The target is a bacterial carbonic anhydrase: MSHGKFASLITCMDGRVQNAGNEFMKKTFNVDYVDVITEPGPNKILSENNLNAIVDNIYKRVDVSVFSHGSDVIAVAGHYDCAGNPVNKETQDIQTANAAKLIKAKFPDKKVIGLWIDKDFKTAEIIYTAE

The starting antibody Fv, with VH and VL each numbered sequentially: VH: DVQLQESGPSLVKPSQTLSLTCSVTGDSVTSDAWSWIRKFPGNRLEYMGFVNINGKTYYNPSLKSRISITRDTSKNQYYLDLNSVTTEDTATYYCANILEDYWGQGTLVTVSA VL: DIVLTQSPATLSVTPGNSVSLSCRASQSIVDFLHWYQQKSHESPRLLIKYASTRVSGIPSRFSGSGSGTDFTLSINSVETEDFGMYFCQQRQGSKFTFGGGTKLEIK

A model of the two together, with the target as the first chain:
Amino acid sequence: MSHGKFASLITCMDGRVQNAGNEFMKKTFNVDYVDVITEPGPNKILSENNLNAIVDNIYKRVDVSVFSHGSDVIAVAGHYDCAGNPVNKETQDIQTANAAKLIKAKFPDKKVIGLWIDKDFKTAEIIYTAE
Amino acid sequence: DVQLQESGPSLVKPSQTLSLTCSVTGDSVTSDAWSWIRKFPGNRLEYMGFVNINGKTYYNPSLKSRISITRDTSKNQYYLDLNSVTTEDTATYYCANILEDYWGQGTLVTVSA
Amino acid sequence: DIVLTQSPATLSVTPGNSVSLSCRASQSIVDFLHWYQQKSHESPRLLIKYASTRVSGIPSRFSGSGSGTDFTLSINSVETEDFGMYFCQQRQGSKFTFGGGTKLEIK
């Protein structure tokens, strides 16, 4: 019984970015479904590298996506006009890249990328690919 | 509540295939990922492998040529086959859902001539 | 592959005293280390996840600390029910690695 192919997307809860993020992941990685893991400004939250219940829960949801669903790609996204992370794109891209590095350390056999969702809330671009 | 129960032979001869069954209740074998872990007589644990919701398997590289994990959705069971066993495969075998921390009781399998 | 080295192999303690168990990783795993307990005739159970987060229902006398390569499980005022094996465990994507274990036994 096949459930299809999955990718994992850590993104802001902001409703404006959901379609853009999902469509980008499906098209770019040829997957059927996207496991969406949200917090307000999760690029900032993860980049701070704090040990807390929110971070633990993010990784637990990523664990389900990777381990149970078989996701081979994990993305973490920043976006224009993020209330949970009200800083410019340059600063968000640094935070997103740092978050991706931390995710890669946890999931070294997976492709991990950082995304930016632009001011049109339709365009997504890869700003970082973790080693 | 989710319950896992191992079953199979307690004694296997060298060079034979060790075959174990894990019966799952309280969850579907296709709705989660399911693992096999073993504990050797010296109390060392070894993660053997798992099967995901799509039936894709991941194996410990040290066992890759000998191990097979399969499942039967109609019986809600998953299985371990370990080929070409030696006395070094004597261990207590556990089926488990690692992420949710559900474990079977374990079954001791002795490999002896 | 990441190797987890636990020390000591055996730790003898009188109930009421406190102990610390060590787990060292061969390379940095940040805080992605988990601690399991296995009592005689029981299956393993998870005590601590992500180095320091105690699982719901685990007594407060259990605590974890560390990051990078050096991790510690502490048990304040050991009780008789705490004797058994303790394992550290890490996960790299789809690969899982256990430490060699520490046996906690009565002195």
């Amino acid at each position: 019984m096949s459930h299809g192919k999955f990718a994992s997307l850590i993104t802001c809860m902001d409703g404006r970015v959901q379609n853009a993020g999902n469509e980008f992941m499906k098209k770019t990685f040829n997957v059927d479904y996207v496991d969406v893991i949200t917090e307000p400004g999760p690029n900032k939250i993860l980049s701070e590298n704090n040990l807390n219940a929110i971070v633990d829960n993010i990784y637990k949801r990523v664990d389900v996506s990777v381990f149970s669903h078989g996701s081979d790609v994990i993305a973490v996204a920043g976006h224009y006009d993020c209330a949970g992370n009200p800083v410019n794109k340059e600063t968000q891209d640094i935070q997103t890249a740092n978050a991706a590095k931390l995710i890669k350390a946890k999931f070294p056999d997976k492709k991990v990328i950082g995304l930016w969702i632009d001011k049109d809330f339709k365009t997504a671009e890869i700003i970082y690919t973790a080693e | 509540d989710v319950q896992l129960q191992e079953s199979g032979p307690s004694l296997v001869k060298p060079s034979q295939t060790l075959s174990l069954t894990c019966s799952v209740t309280g969850d579907s074998v296709t709705s989660d990922a399911w693992s096999w872990i073993r504990k050797f007589p010296g109390n060392r644990l070894e993660y053997m492998g798992f099967v995901n919701i799509n039936g894709k398997t991941y194996y410990n590289p040290s066992l890759k040529s000998r191990i097979s994990i399969t499942r039967d959705t109609s019986k809600n069971q998953y299985y371990l086959d370990l080929n070409s066993v030696t006395t070094e495969d004597t261990a207590t075998y556990y089926c488990a859902n690692i992420l949710e921390d559900y474990w079977g009781q374990g079954t001791l399998v002795t490999v002896s001539a | 592959d990441i190797v987890l080295t636990q020390s000591p192999a055996t730790l003898s303690v009188t109930p009421g005293n406190s102990v610390s168990l060590s787990c060292r990783a061969s390379q940095s795993i940040v805080d992605f280390l988990h601690w399991y307990q296995q009592k005689s005739h029981e299956s393993p159970r998870l005590l601590i996840k992500y180095a320091s987060t105690r699982v719901s229902g685990i007594p407060s006398r259990f605590s974890g600390s560390g990051s990078g390569t050096d991790f510690t499980l502490s048990i304040n005022s050991v009780e008789t029910e705490d004797f058994g094996m303790y394992f550290c465990q890490q996960r790299q994507g789809s690969k899982f690695t256990f430490g060699g274990g520490t046996k906690l036994e009565i002195k």

All structures and outcomes here are computed predictions, assessed at the binding interface rather than measured.

Design 1 mutates VL Phe32, which lies against target Ala105 and Lys106, to Tyr. This is predicted to make the antibody a more potent binder, and it becomes the baseline. The ring now meets target Lys106 and Phe107 and hydrogen-bonds to Asp63. Tyrosine probably helps by adding a polar contact while preserving aromatic packing.

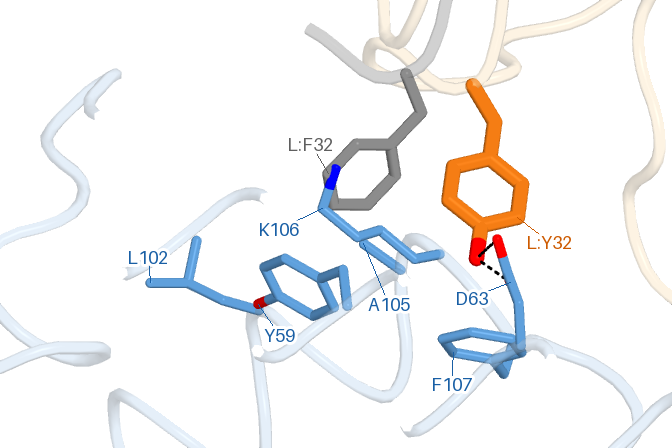
VL Phe32 to Tyr, with the old side chain gray, the new one orange, and target residues including Asp63, Lys106 and Phe107 blue. Only one of the repeated predictions is pictured each time, with dashes for its possible hydrogen bonds; only those that persist from model to model count as bonds in the text.

Design 2 combines VH Thr30 to Lys with VL Tyr50 to Lys. The threonine grazes target His3, and the tyrosine hydrogen-bonds to target Asp63. Predicted recognition is far poorer than in the baseline. No reliable pose emerges, so contacts cannot show which lysine is responsible.

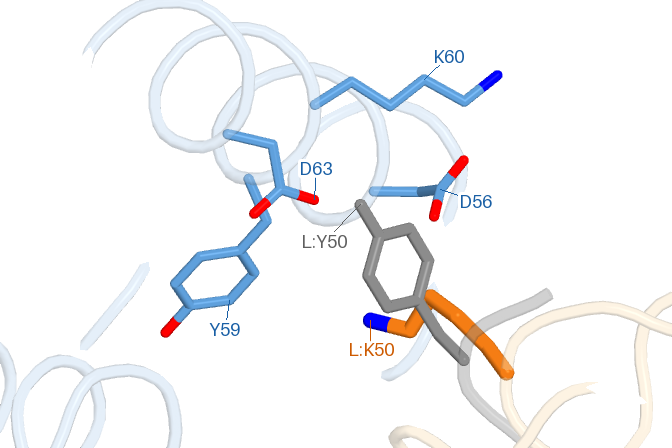
VL Tyr50 to Lys, with target Asp56, Tyr59, Lys60 and Asp63.

Design 3 changes VL Ser52, just within reach of target Leu51, to Ile. Computed affinity roughly matches the baseline, so the serine stays. The isoleucine rests on target Leu51 and VL Tyr50 gains contact with target Tyr59, but this extra packing seems to add little.

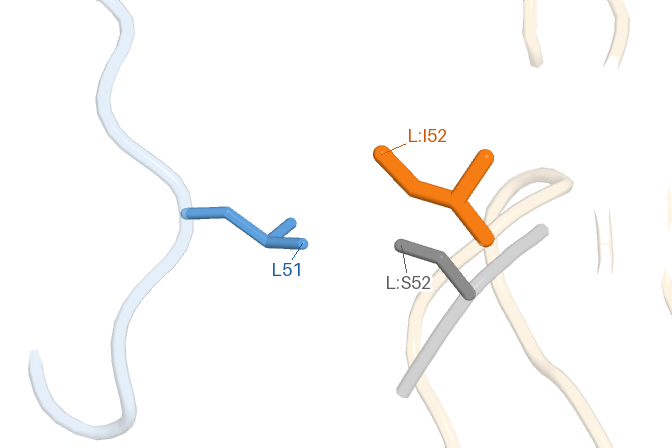
VL Ser52 to Ile, with target Leu51.

Design 4 pairs VH Glu100 to Leu with VL Tyr32 to Phe. The glutamate forms a salt bridge with target Lys60, while the tyrosine contacts target Asp63, Lys106 and Phe107. The complex is predicted to be far looser than the baseline, and its geometry is uncertain. Both mutations remove polar groups that pair with target charges, a plausible cost.

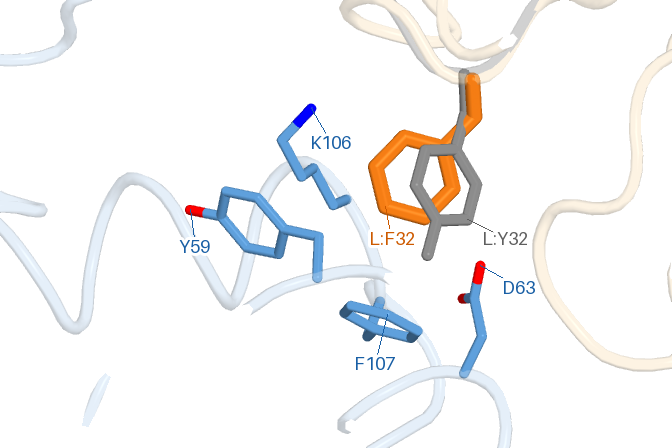
VL Tyr32 to Phe, overlaid on the earlier pose with target Tyr59, Asp63, Lys106 and Phe107.

Design 5 introduces VL Asp31 to Ser and VL Thr53 to Val. The aspartate forms a salt bridge with target Lys106, and the threonine hydrogen-bonds to target Asp56. Together the mutations make modelled binding more potent, and both enter the baseline. The serine sits against target Leu51, while the valine skims target Leu51, Asn52 and Asp56. VL Tyr32 trades its hydrogen bond to target Asp63 for bonds to Tyr59 and the Leu102 backbone, and also reaches Ala105. The benefit may come from this neighbour settling differently.

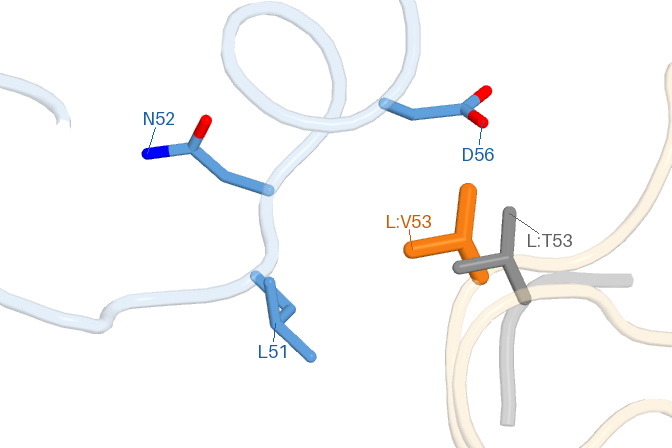
VL Thr53 to Val, with target Leu51, Asn52 and Asp56.

Design 6 carries VH Asn52 to Phe, VH Ile53 to Val and VL Val53 to Tyr. The asparagine touches target Ser68, and the isoleucine lies among target His3, Phe6, Ser68 and His69. VL Val53 has only its light contacts around target Asn52. Predicted recognition falls far below the baseline. The phenylalanine reaches target Phe67, but the new valine and tyrosine merely brush target Ser68 and Ala53, respectively. Hydrogen bonds to target His3 and Ser68 disappear, suggesting that the VH loops have been unseated.

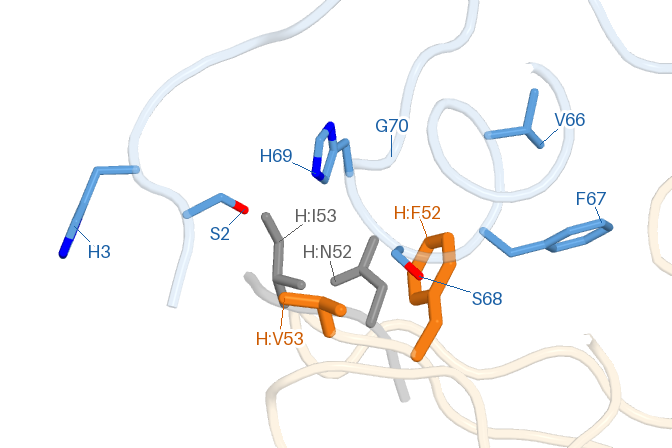
VH Ile53 to Val and Asn52 to Phe, with target His3, Phe67, Ser68 and His69.

Design 7 makes VH Ala33 to Val, VL Val53 to Thr and VL Phe96 to Leu. The alanine contacts target Ser68, the valine skims the patch around target Asn52, and the phenylalanine meets target Phe67. Expected affinity drops sharply from the baseline. Crowding or lost aromatic packing could contribute, but there is no dependable structure to check.

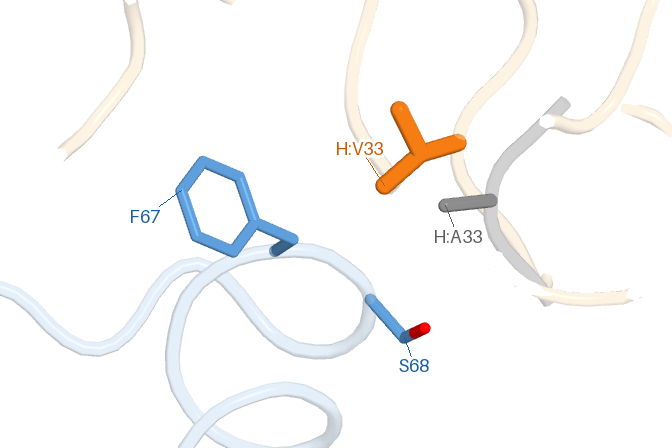
VH Ala33 to Val, with target Phe67 and Ser68.

Design 8 changes VL Gly93 to His and VL Ser94 to Asn. The glycine shares a backbone hydrogen bond with target Lys106, and the serine lightly touches target Phe67 and Asp109. The predicted complex is much looser than the baseline, with no trustworthy pose. Glycine may permit a close approach that histidine cannot, though the two mutations are not separated.

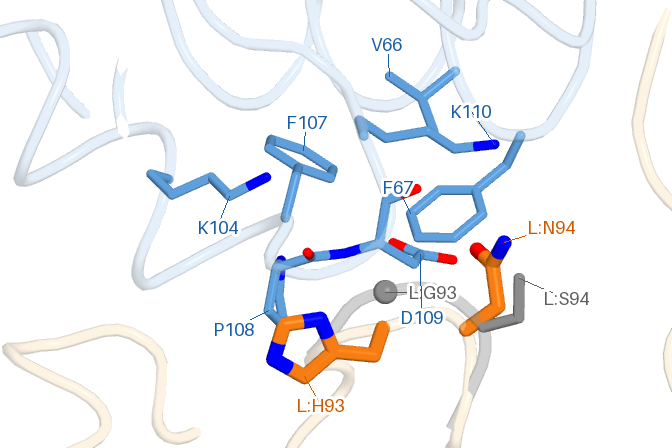
VL Gly93 to His and Ser94 to Asn, overlaid on the earlier pose with target Phe67, Pro108 and Asp109.

Design 9 mutates VL Tyr32 to Gln. The tyrosine packs against target Tyr59, Ala105 and Lys106 and hydrogen-bonds to Tyr59 and the Leu102 backbone. This mutation makes predicted binding far less potent than the baseline. Glutamine retains only target Lys106, VL Tyr50 leaves target Leu51, and VL Arg91 loses its salt bridge to target Asp63. A flexible amide apparently cannot replace a ring that also supports neighbouring contacts.

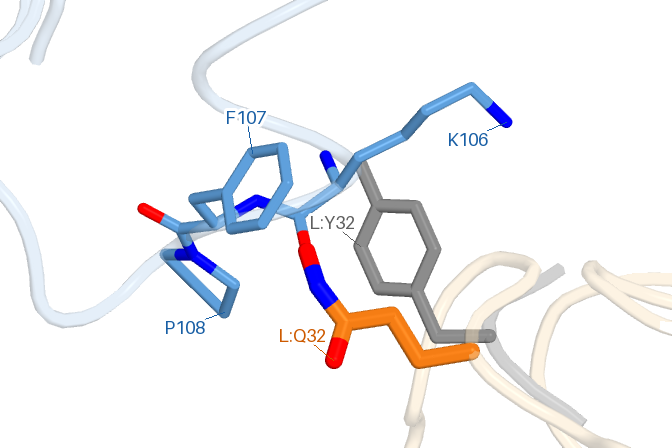
VL Tyr32 to Gln, with the old binder overlaid on the new pose beside target Lys106, Phe107 and Pro108.

Design 10 changes VH Ala33, which sits against target Ser68, to Glu. Modelled recognition is much poorer than in the baseline, and the antibody cannot be placed with confidence. As with valine earlier, a larger side chain may not fit, and burying a charge would add to the cost.

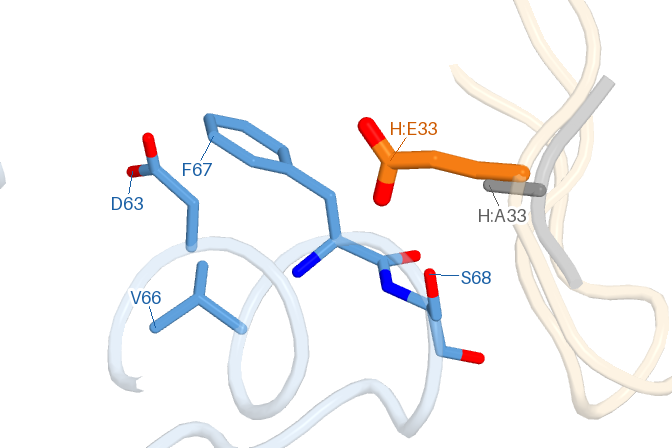
VH Ala33 to Glu, overlaid on the earlier pose with target Asp63, Phe67 and Ser68.

Design 11 mutates VL Gln92, which rests on target Pro108, to Ile. Computed affinity increases, making this the baseline. Isoleucine keeps the same partner, VL Val53 closes on target Asn52, and VL Arg91 loses its salt bridge to target Asp63. A hydrocarbon side chain probably suits the nonpolar proline ring better, and that salt bridge appears dispensable.

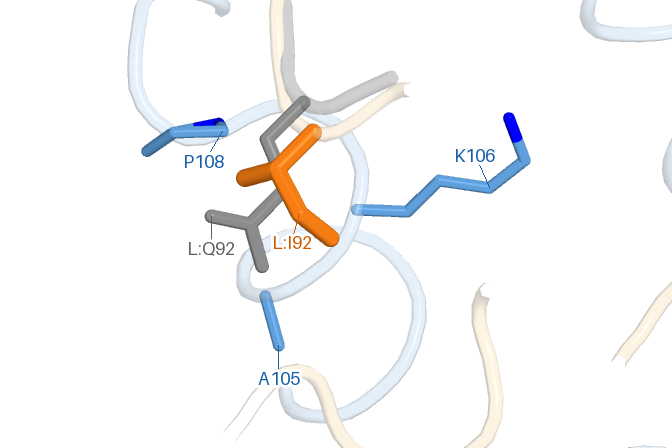
VL Gln92 to Ile, with target Ala105, Lys106 and Pro108.

Design 12 joins VH Ile53 to Gln with VL Ser31 to Tyr. The isoleucine contacts target His3, Ser68 and His69, and the serine touches target Leu51. The complex is expected to be looser than the baseline. Yet glutamine preserves the isoleucine's contacts, while tyrosine adds target Asn49 and a hydrogen bond to target Tyr59. Elsewhere, VH Ala33 shifts from target Ser68 to Phe67, and VH Lys56 approaches target Lys110. Repulsion between these lysines may matter, but the contacts do not clearly explain the result.

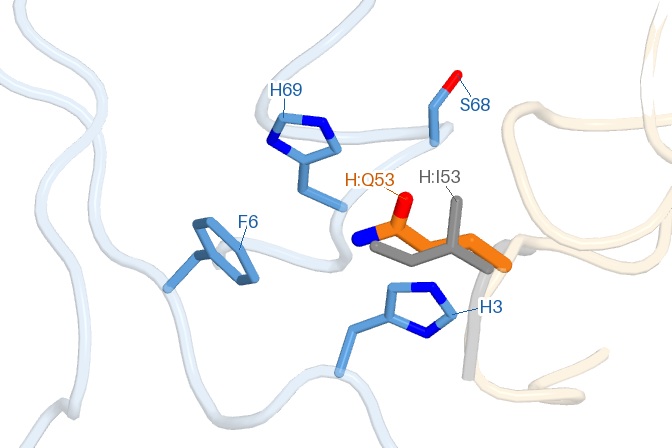
VH Ile53 to Gln, with target His3, Phe6, Ser68 and His69.

Design 13 combines VH Ile53 to Thr, at that same site, with VL Tyr50 to Glu. The tyrosine lies against target Asp56, Tyr59 and Lys106. The pair makes predicted binding far less potent than the baseline and leaves the pose unresolved. One possible cause is replacing a broad ring with a negative charge near target Asp56.

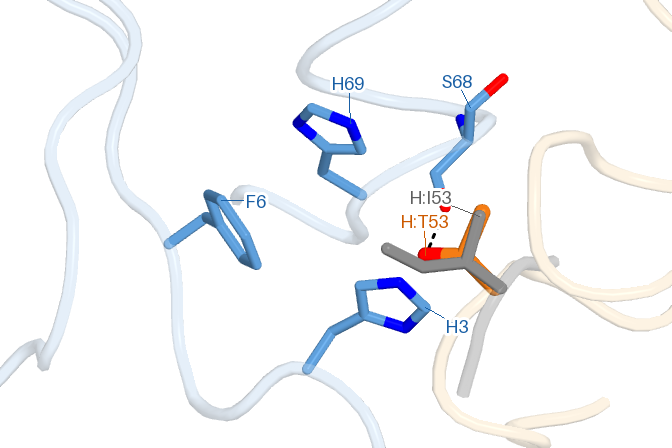
VH Ile53 to Thr, with target His3, Phe6, Ser68 and His69.

Design 14 makes VH Ile53 to Val alone, shortening the side chain beside target His3, Ser68 and His69. Predicted recognition is poorer than in the baseline. Valine holds target Ser68 and His69 but loses both packing and a backbone hydrogen bond with His3. Isoleucine's extra carbon likely helps secure the target's N-terminal loop.

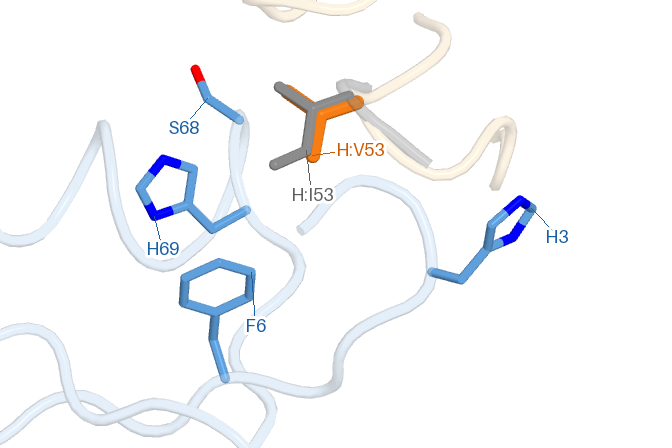
VH Ile53 to Val, with target His3, Phe6, Ser68 and His69.

Design 15 carries VH Glu100 to Gln, VL Val30 to Ile and VL Arg91 to Asp. The glutamate pairs with target Lys60, the valine grazes target Asn49, Leu102 and Ala105, and the arginine brushes target Lys106. Computed affinity is far below the baseline. The glutamine finds no stable partner, and the isoleucine meets target Ala105 while VL Tyr32 loses it and Leu102. The aspartate forms a salt bridge with target Lys106 but lies near target Asp63. That repulsion and the lost contacts may outweigh the gains.

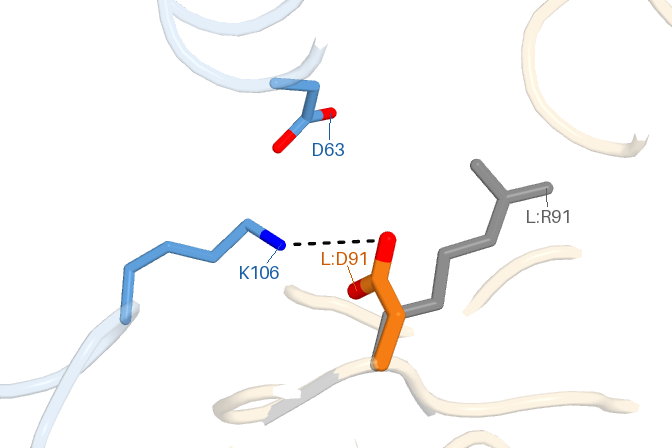
VL Arg91 to Asp, with target Asp63 and Lys106.

Design 16 introduces VH Asp32 to Gln, VH Asn52 to Gln and VL Tyr32 to Pro. Both VH residues contact target Ser68, while the tyrosine spans target Tyr59, Leu102, Ala105 and Lys106. The modelled complex is far looser than the baseline. VH Gln52 bonds to the backbone of target Val66 and Phe67, but VH Gln32 has no lasting contact, and VH hydrogen bonds to target His3 vanish. The proline scarcely reaches target Lys106. Given design 9, losing the tyrosine probably contributes.

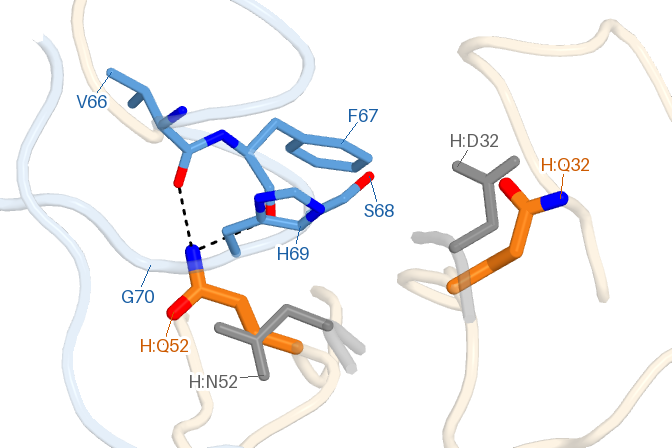
VH Asn52 to Gln and Asp32 to Gln, with target Val66, Phe67 and Ser68.

Design 17 combines VH Phe50 to Leu, VH Leu99 to Ile and VL Arg91 to Tyr. Both VH residues touch target Phe67, the leucine also meets target Asp63, and the arginine skims target Lys106. Predicted binding becomes more potent, and all three enter the baseline. The tyrosine hydrogen-bonds to target Asp63 and packs against Asp63, Phe67 and Lys106. VH Ile99 contacts target Lys60 and Phe67, whereas VH Leu50 only grazes the latter. VL Ser94 gains a hydrogen bond to target Asp109, while VH Asp32 and Ala33 lose theirs to target Ser68. Tyrosine plausibly suits this mixed polar and aromatic patch, but no single mutation can be credited.

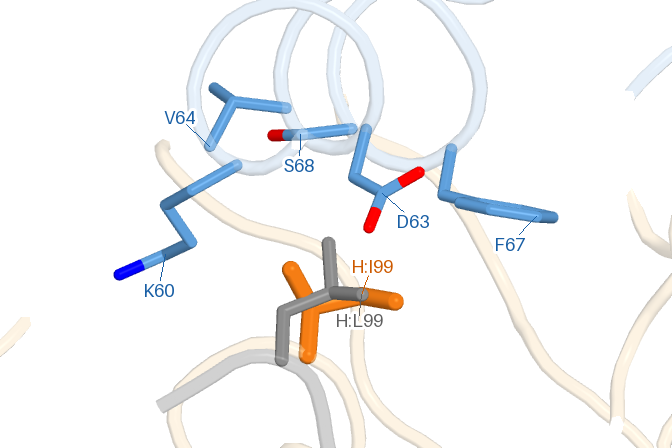
VH Leu99 to Ile, with target Lys60, Asp63 and Phe67.

Design 17 is the best overall, with far better predicted binding than the start. It carries VH Phe50 to Leu and Leu99 to Ile, plus VL Asp31 to Ser, Phe32 to Tyr, Thr53 to Val, Arg91 to Tyr and Gln92 to Ile.

Its sequence is: VH: DVQLQESGPSLVKPSQTLSLTCSVTGDSVTSDAWSWIRKFPGNRLEYMGLVNINGKTYYNPSLKSRISITRDTSKNQYYLDLNSVTTEDTATYYCANIIEDYWGQGTLVTVSA VL: DIVLTQSPATLSVTPGNSVSLSCRASQSIVSYLHWYQQKSHESPRLLIKYASVRVSGIPSRFSGSGSGTDFTLSINSVETEDFGMYFCQQYIGSKFTFGGGTKLEIK

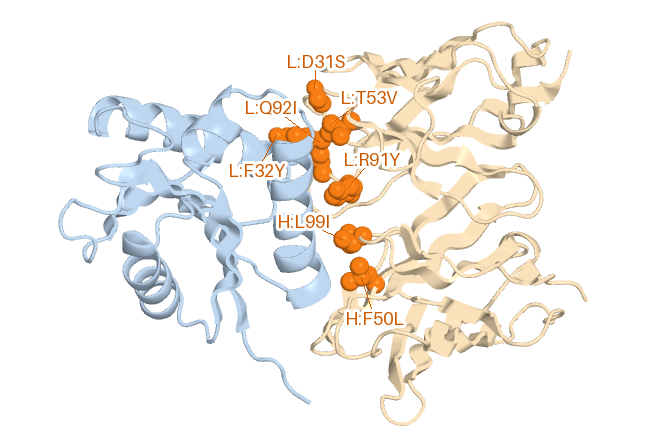
The final complex, with the target pale blue, the binder pale orange and side chains that differ from the start as orange spheres.

Against this target, the predictions favor side chains that both pack and hydrogen-bond around target Tyr59, Asp63 and Lys106. VL Tyr32 has the clearest support, while the evidence for VL Tyr50 and Tyr91 comes from combined mutations. They also favor isoleucine at VL 92, against target Pro108, and at VH 53, between target His3 and His69. The best design keeps small residues at VH Ala33 and VL Gly93, an aromatic VL Phe96 against target Phe67, and salt bridges from VH Glu100 to target Lys60 and VL Lys49 to target Asp56.

The predictions argue against removing the ring at VL 32, shortening VH Ile53 or enlarging VH Ala33, and more tentatively against placing acidic side chains beside target Asp56 or Asp63. Added contacts alone do not ensure tighter predicted binding, so judge each mutation also by what its neighbours gain or lose.